User: The target is the 8-oxo-dGTP diphosphatase of Flavobacterium lacus: MLNVTCAIILFQTKILVTQRSESMKLPLKWEFPGGKLEMGESEEACIIREIKEEINLNILPLKKLSNCIHDYGSFQINLIPFVAKHISGEIHLTEHKAYQLLDKKELLSLDWAEADLPIVEEFLKLEL

The starting design is an 85-residue minibinder: QNYIEAIFARAERRLARRAAFRRARGATAEELRFELFEELFEAFVAYYQQHAEEEKDELWEEFLRELRRQRIMTDREFVRYIRSQ

The predicted pose of the binder on its target:
């Protein structure tokens, strides 16, 4: 099973969300940033590394949410979501088209990638 | 040497036979690279499904390694594609 970490990044009182780039003619949907878990790498190390590489932020993982298995029929992926706090760094996107800093109540107004929707729903129920 | 490498060699030959025609009709290099990837991924998935669960993680790593080696797709591009399916 392919394992992919992602982060719900708390930037002060806002949530950082990112929009996919136009490459490969994929839809310009919104997603929580992250990447593939490497062999021998912990999940927390993975998400910290991916966010630094993609967005130039240092984050502190606070809470792991439920794994979200997305089934494509022939194979499955495992999304491994973390709620994380922005510690330092300025937003600089290397892989995404755009970002927004949103209030929690604004999250459902975005056109989310299908795989990310269960993660958004769990986060909306979470009390911090 | 292995089946993953054979999938790549076949797909590259098939693309090469059509590439000039596609380019003349306005296809970009990126579009052709993505068509190559889609053909490779379809063949890989057919092969992957024939294997036991304990073999499947190594198959993923081998496929992704070959995508990187051939400069067809980065791990980030692949993850983005998969999450959008």
């Amino acid at each position: 099973m392919l394992n992919v970490t992602c982060a719900i990044i708390l930037f002060q009182t806002k949530i950082l969300v990112t929009q996919r780039s136009e490459s490969m003619k994929l839809p310009l949907k919104w997603e929580f940033p992250g990447g593939k878990l490497e062999m021998g790498e912990s999940e927390e190390a993975c998400i910290i590394r991916e966010i630094k590489e993609e967005i130039n932020l240092n984050i502190l993982p606070l809470k792991k949410l439920s794994n979200c298995i997305h089934d494509y029929g022939s194979f499955q992926i495992n999304l491994i979501p973390f709620v994380a706090k922005h510690i330092s760094g300025e937003i600089h996107l290397t892989e995404h088209k755009a970002y927004q800093l949103l209030d929690k109540k604004e999250l459902l107004s975005l056109d989310w990638a299908e795989a990310d929707l269960p993660i958004v729903e769990e986060f909306l129920k979470l009390e911090l | 040497q292995n089946y993953i490498e054979a999938i790549f060699a076949r797909a590259e030959r098939r693309l090469a036979r059509r590439a000039a025609f596609r380019r003349a009709r306005g296809a970009t290099a990126e579009e052709l690279r993505f068509e190559l990837f889609e053909e490779l991924f379809e063949a890989f998935v057919a092969y992957y499904q024939q294997h036991a669960e304990e073999e499947k993680d190594e198959l993923w790593e081998e496929f992704l390694r070959e995508l990187r080696r051939q400069r067809i797709m980065t791990d980030r591009e692949f993850v983005r594609y998969i999450r959008s399916q």

Where do they meet?

Advisor: The binder's second and third helices lie against target Met1, Met24, Lys36, Ser74 and Phe75. Its fourth helix reaches target Leu2, Val4 and Tyr72, along with an acidic region that includes Glu31, Glu50, Glu53, Glu54 and Asp116. All structures and binding changes here are computed predictions, not measurements.

User: What does the binder mutation L64W do?

Advisor: It ranks far worse. Leu64, in the third helix, rests against target Lys36, and with tryptophan there the binder has no reliable predicted placement. The large ring may not fit.

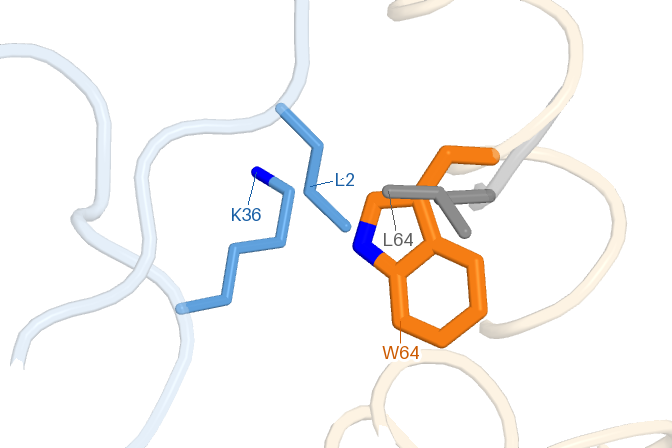
L64W beside target Leu2 and Lys36, with the old side chain gray, the new one orange and target residues blue. Throughout, dashed lines are the polar contacts of just the one model drawn; the description keeps to bonds found in a majority of the models.

User: And F41H/R83N?

Advisor: Far worse than the parent sequence, with no dependable docking. Binder Phe41 normally meets target Phe75, while binder Arg83 forms a salt bridge with target Asp116 and a hydrogen bond to the backbone of target Phe32. Histidine is more polar than phenylalanine, and asparagine lacks arginine's reach and charge, so either could be responsible.

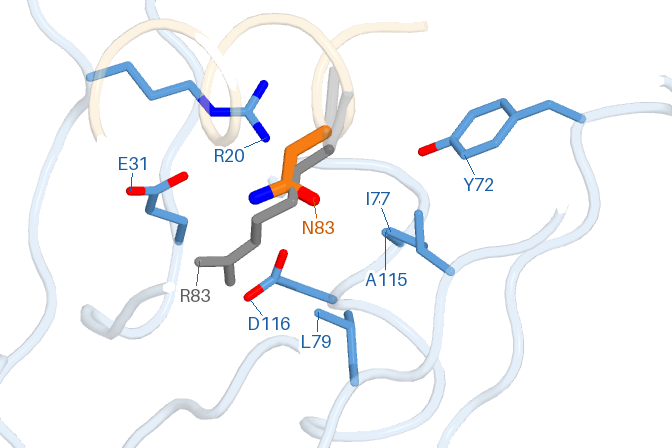
R83N laid onto the parent's pose, near target Arg20, Glu31 and Asp116.

User: How does D75E/F78L fare?

Advisor: This pair ranks far worse and leaves the placement uncertain. In the fourth helix, Asp75 sits near target Glu38 and Phe78 covers target Leu2. Glutamate might bring the negative charges closer, or leucine might leave a gap.

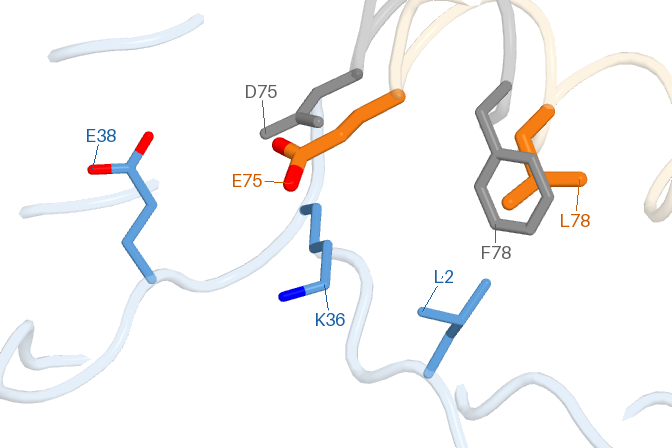
D75E/F78L with target Leu2, Lys36 and Glu38.

User: What about L64A?

Advisor: It ranks worse. Alanine only grazes target Lys36, and binder Glu30 loses its hydrogen bond to the backbone of target Met24. Taken with the tryptophan result, this suggests that position 64 suits a medium-sized side chain lying along the lysine's hydrocarbon stem.

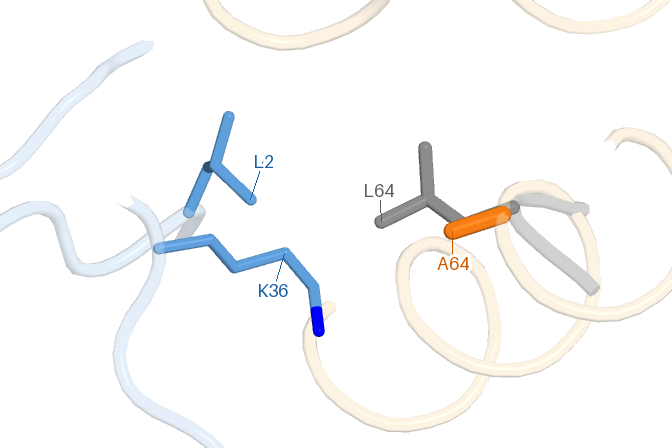
L64A with target Leu2 and Lys36.

User: What happens with A11E/E58Q/E61D/R76H?

Advisor: The combination ranks better and becomes the parent sequence. Binder Arg76 had salt bridges to target Glu50, Glu53 and Glu54, but also lay near target Arg49. Histidine hydrogen-bonds to Glu54 without that possible repulsion. In the third helix, Gln58 and Asp61 gain contact with target Met39, and Asp61 preserves the salt bridge to target Lys36. Binder Glu11 stays off the interface. No single mutation can be credited.

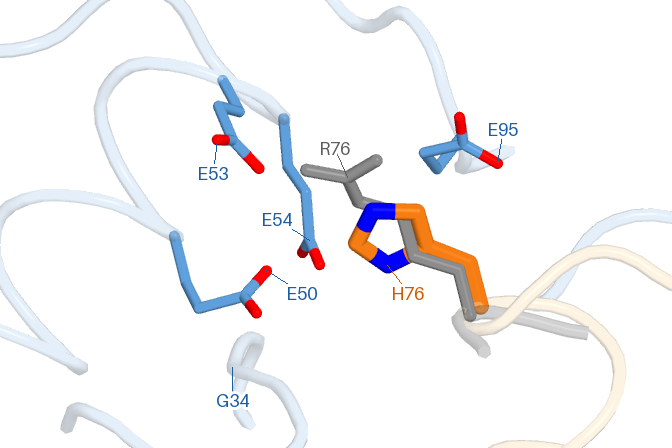
R76H among target Glu50, Glu53, Glu54 and Glu95.

User: And E42K/V45L?

Advisor: Better in the ranking, so both are carried forward. In the second helix, position 42 has no lasting target contact with either residue, while Leu45 meets target Ser74 and Phe75 as valine did. Leucine may fill the space more fully or favor the helix, though the charge reversal could also contribute.

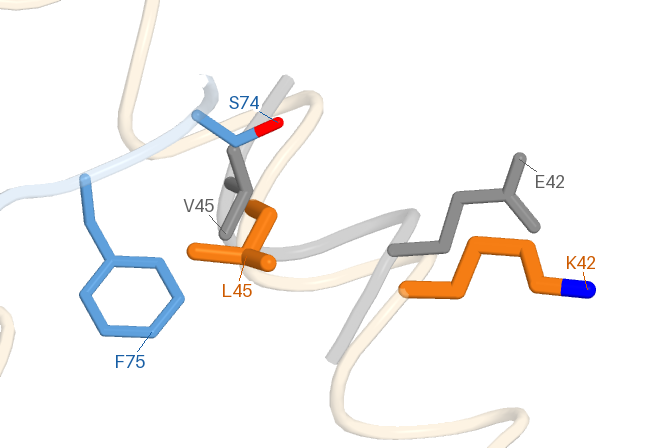
E42K/V45L with target Ser74 and Phe75.

User: What comes of E30Q/F34Y/L45A/Q85N?

Advisor: The result ranks far worse. Binder Gln30 lacks glutamate's hydrogen bond to the backbone of target Met24, although binder Tyr34 still touches that methionine. The shorter Ala45 loses target Phe75, and the binder's terminal Asn85 hardly reaches target Tyr72. These losses plausibly add up.

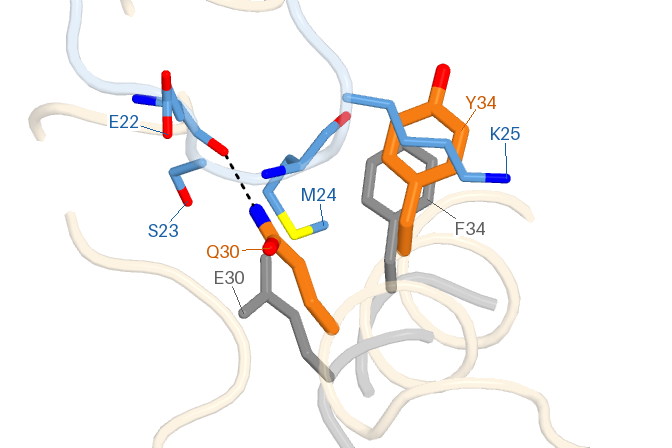
E30Q/F34Y near target Ser23, Met24 and Lys25.

User: What does V79I do?

Advisor: The ranking is about the same, and valine stays. In the fourth helix, isoleucine keeps the contact with target Val4 and also reaches Lys36. The extra carbon seems to fit without helping.

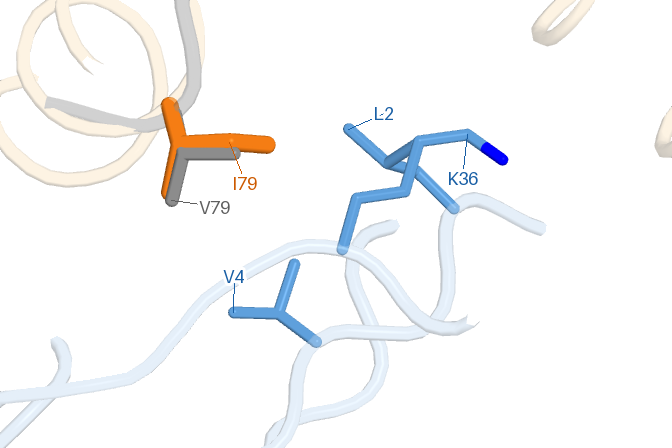
V79I with target Leu2, Val4 and Lys36.

User: How about E30Y/D57Y/D61Y/R83E?

Advisor: It ranks far worse, and no trustworthy complex emerges. Tyrosines replace the binder acids that hydrogen-bond to target Met24, touch Met39 and pair with Lys36. R83E puts a negative charge where arginine bridged target Glu31 and Asp116. Repulsion there is a plausible cause, but it isn't isolated.

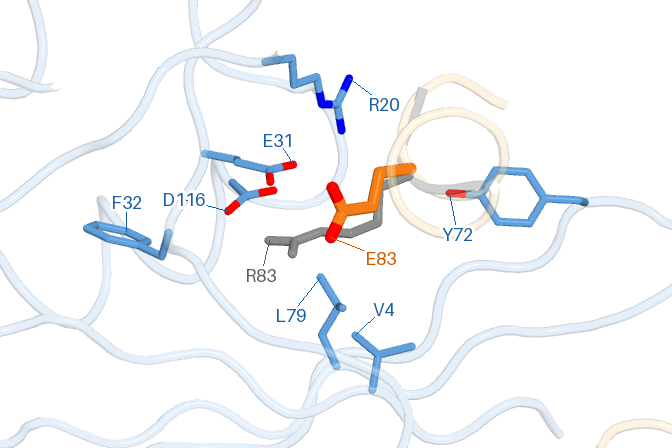
R83E laid onto the parent's pose, near target Arg20, Glu31 and Asp116.

User: And L64F/H76R/E77I/S84N?

Advisor: This set ranks worse, despite added contacts. Binder Phe64 reaches target Leu2 as well as Lys36, Ile77 settles against target Met24, and Asn84 keeps the hydrogen bond to target Arg20 while touching Pro27. Binder Arg76 regains its salt bridges, along with its closeness to target Arg49. Meanwhile, binder Arg83 loses its backbone hydrogen bond to target Arg20. The contacts don't single out a cause.

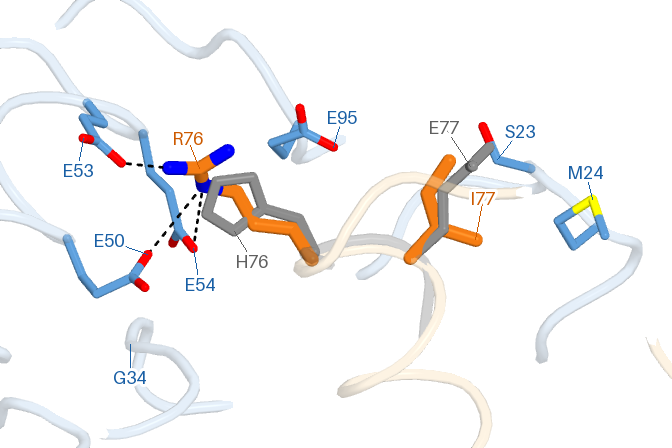
H76R/E77I with target Met24, Glu50, Glu53 and Glu54.

User: What is the effect of F34V?

Advisor: It ranks about level with the parent sequence and isn't kept. Valine still touches target Met24, so this second-helix position apparently doesn't need an aromatic ring.

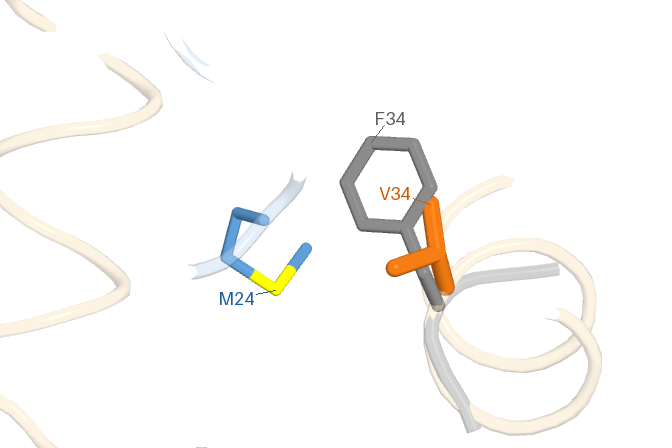
F34V beside target Met24.

User: What about L45A/E77P?

Advisor: That ranks far worse, with no convincing placement. Alanine removes the leucine lying against target Ser74 and Phe75. Binder Glu77 only brushes target Ser23 and Met24, but proline could distort the fourth helix. L45A was also in an earlier combination that ranked far worse, so both mutations are suspect.

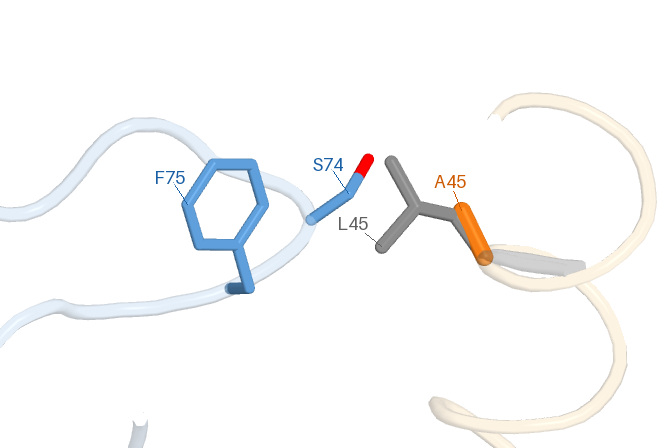
L45A laid onto the parent's pose, with target Ser74 and Phe75.

User: How does I82A do?

Advisor: It ranks better and joins the parent sequence. Binder Ile82 touched target Leu2, Phe75 and Ile77, with a backbone hydrogen bond to Tyr72. Alanine keeps only Phe75, but binder Arg83 takes over the backbone bond to Tyr72, and binder His76 gains a hydrogen bond to target Glu53. A smaller side chain may let the fourth helix seat more comfortably.

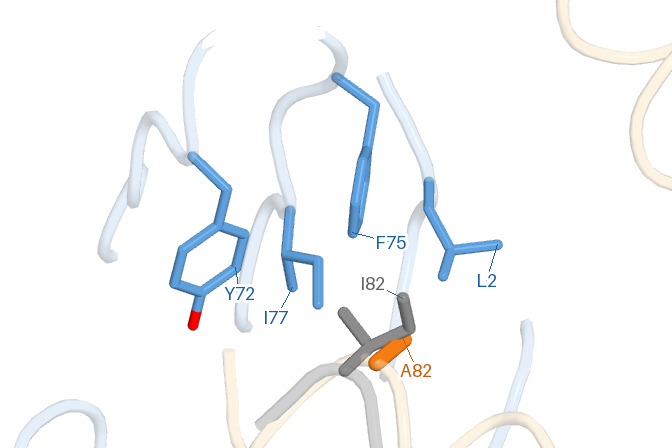
I82A with target Leu2, Tyr72, Phe75 and Ile77.

User: And V79I on this parent sequence?

Advisor: The ranking hardly moves. Valine already meets target Val4 and Lys36 here. Isoleucine adds target Leu2, but binder Phe78 loses that contact, which looks like an even trade. Valine stays.

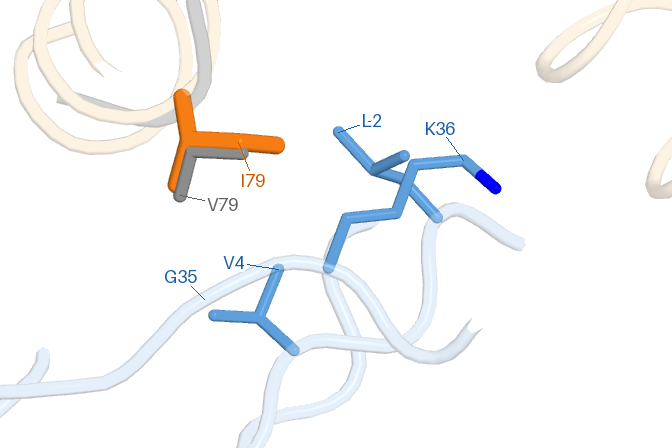
V79I with target Leu2, Val4, Gly35 and Lys36.

User: What does D57Q change?

Advisor: Little in rank, and it isn't adopted. In the third helix, Asp57 only skims target Met1, Asn3 and Met39. The longer glutamine rests on Met39, and binder Asp61 gains a hydrogen bond to that residue's backbone, without a clear predicted benefit.

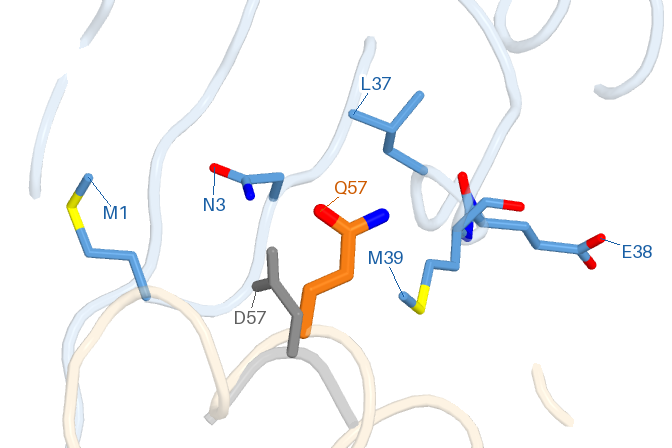
D57Q near target Met1, Asn3 and Met39.

User: And N2T/D57Q?

Advisor: This trial ranks about the same, leaving the parent sequence in place. Binder position 2 stays clear of the target, and Gln57 again meets target Met39. Binder Phe78 loses target Leu2 and binder Arg83 loses its backbone bond to target Arg20, at no evident cost.

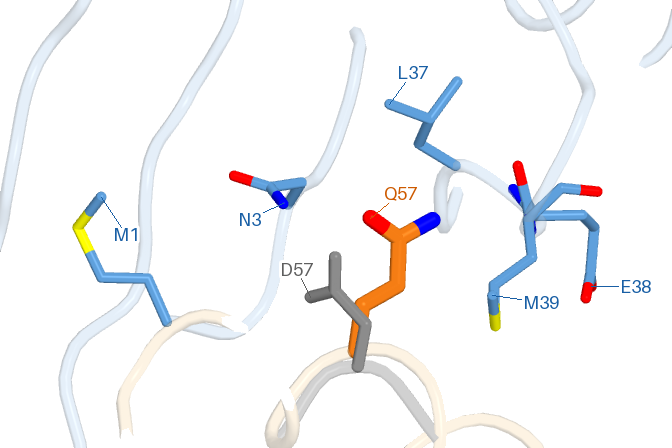
D57Q from the N2T/D57Q trial, with target Met1, Glu38 and Met39.

User: What about Q1M?

Advisor: The rank is essentially unchanged, so glutamine remains. Neither residue engages the target from the binder's N-terminus. Binder Glu77 gains a hydrogen bond to target Ser23 and binder Ser84 loses one to target Arg20, shifts this distant mutation doesn't readily explain.

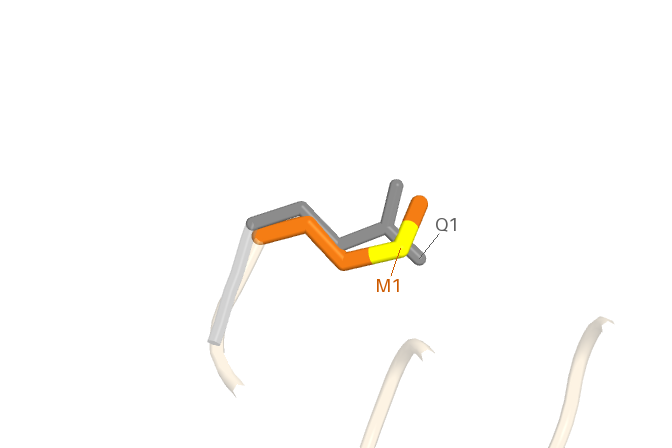
Q1M, with no target residue close enough to draw.

User: Which design is best overall?

Advisor: The one carrying A11E/E42K/V45L/E58Q/E61D/R76H/I82A ranks far better than the start and has a confidently predicted interface. Its sequence is: QNYIEAIFAREERRLARRAAFRRARGATAEELRFELFEELFKAFLAYYQQHAEEEKDQLWDEFLRELRRQRIMTDHEFVRYARSQ

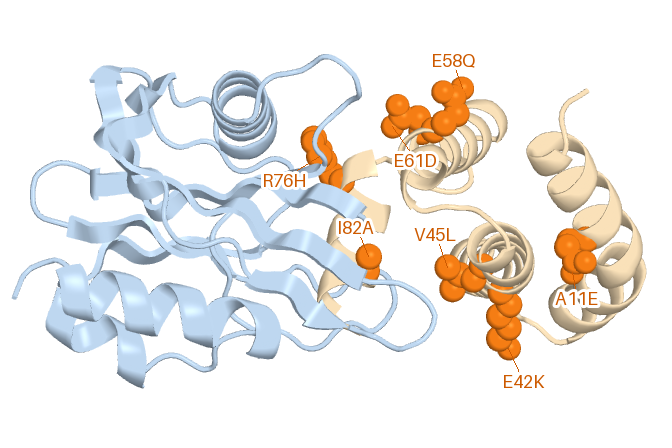
The final complex, with the target pale blue, the binder pale orange and side chains that differ from the start as orange spheres.

User: What does this target want from a binder?

Advisor: The predictions favor hydrophobic cover around target Phe75 and Leu2, supplied by binder Phe41, Leu45, Tyr48, Trp60 and Phe78. At target Lys36, they favor binder Leu64 against the stem and an acid at position 61 for the charge. Toward the target's acidic region, the best design offers Arg83 to Glu31 and Asp116, and His76 to the Glu50 cluster. Apart from Leu64, support for these choices comes from contacts or combined mutations.

Single mutations favor alanine over isoleucine at binder position 82, even though it touches less of the target. They also tolerate valine at 34, isoleucine at 79 and glutamine at 57.

The predictions argue most directly against tryptophan or alanine at binder position 64. Less certainly, they argue against shrinking Leu45, replacing Phe41, Phe78 or Arg83, and putting proline in the fourth helix.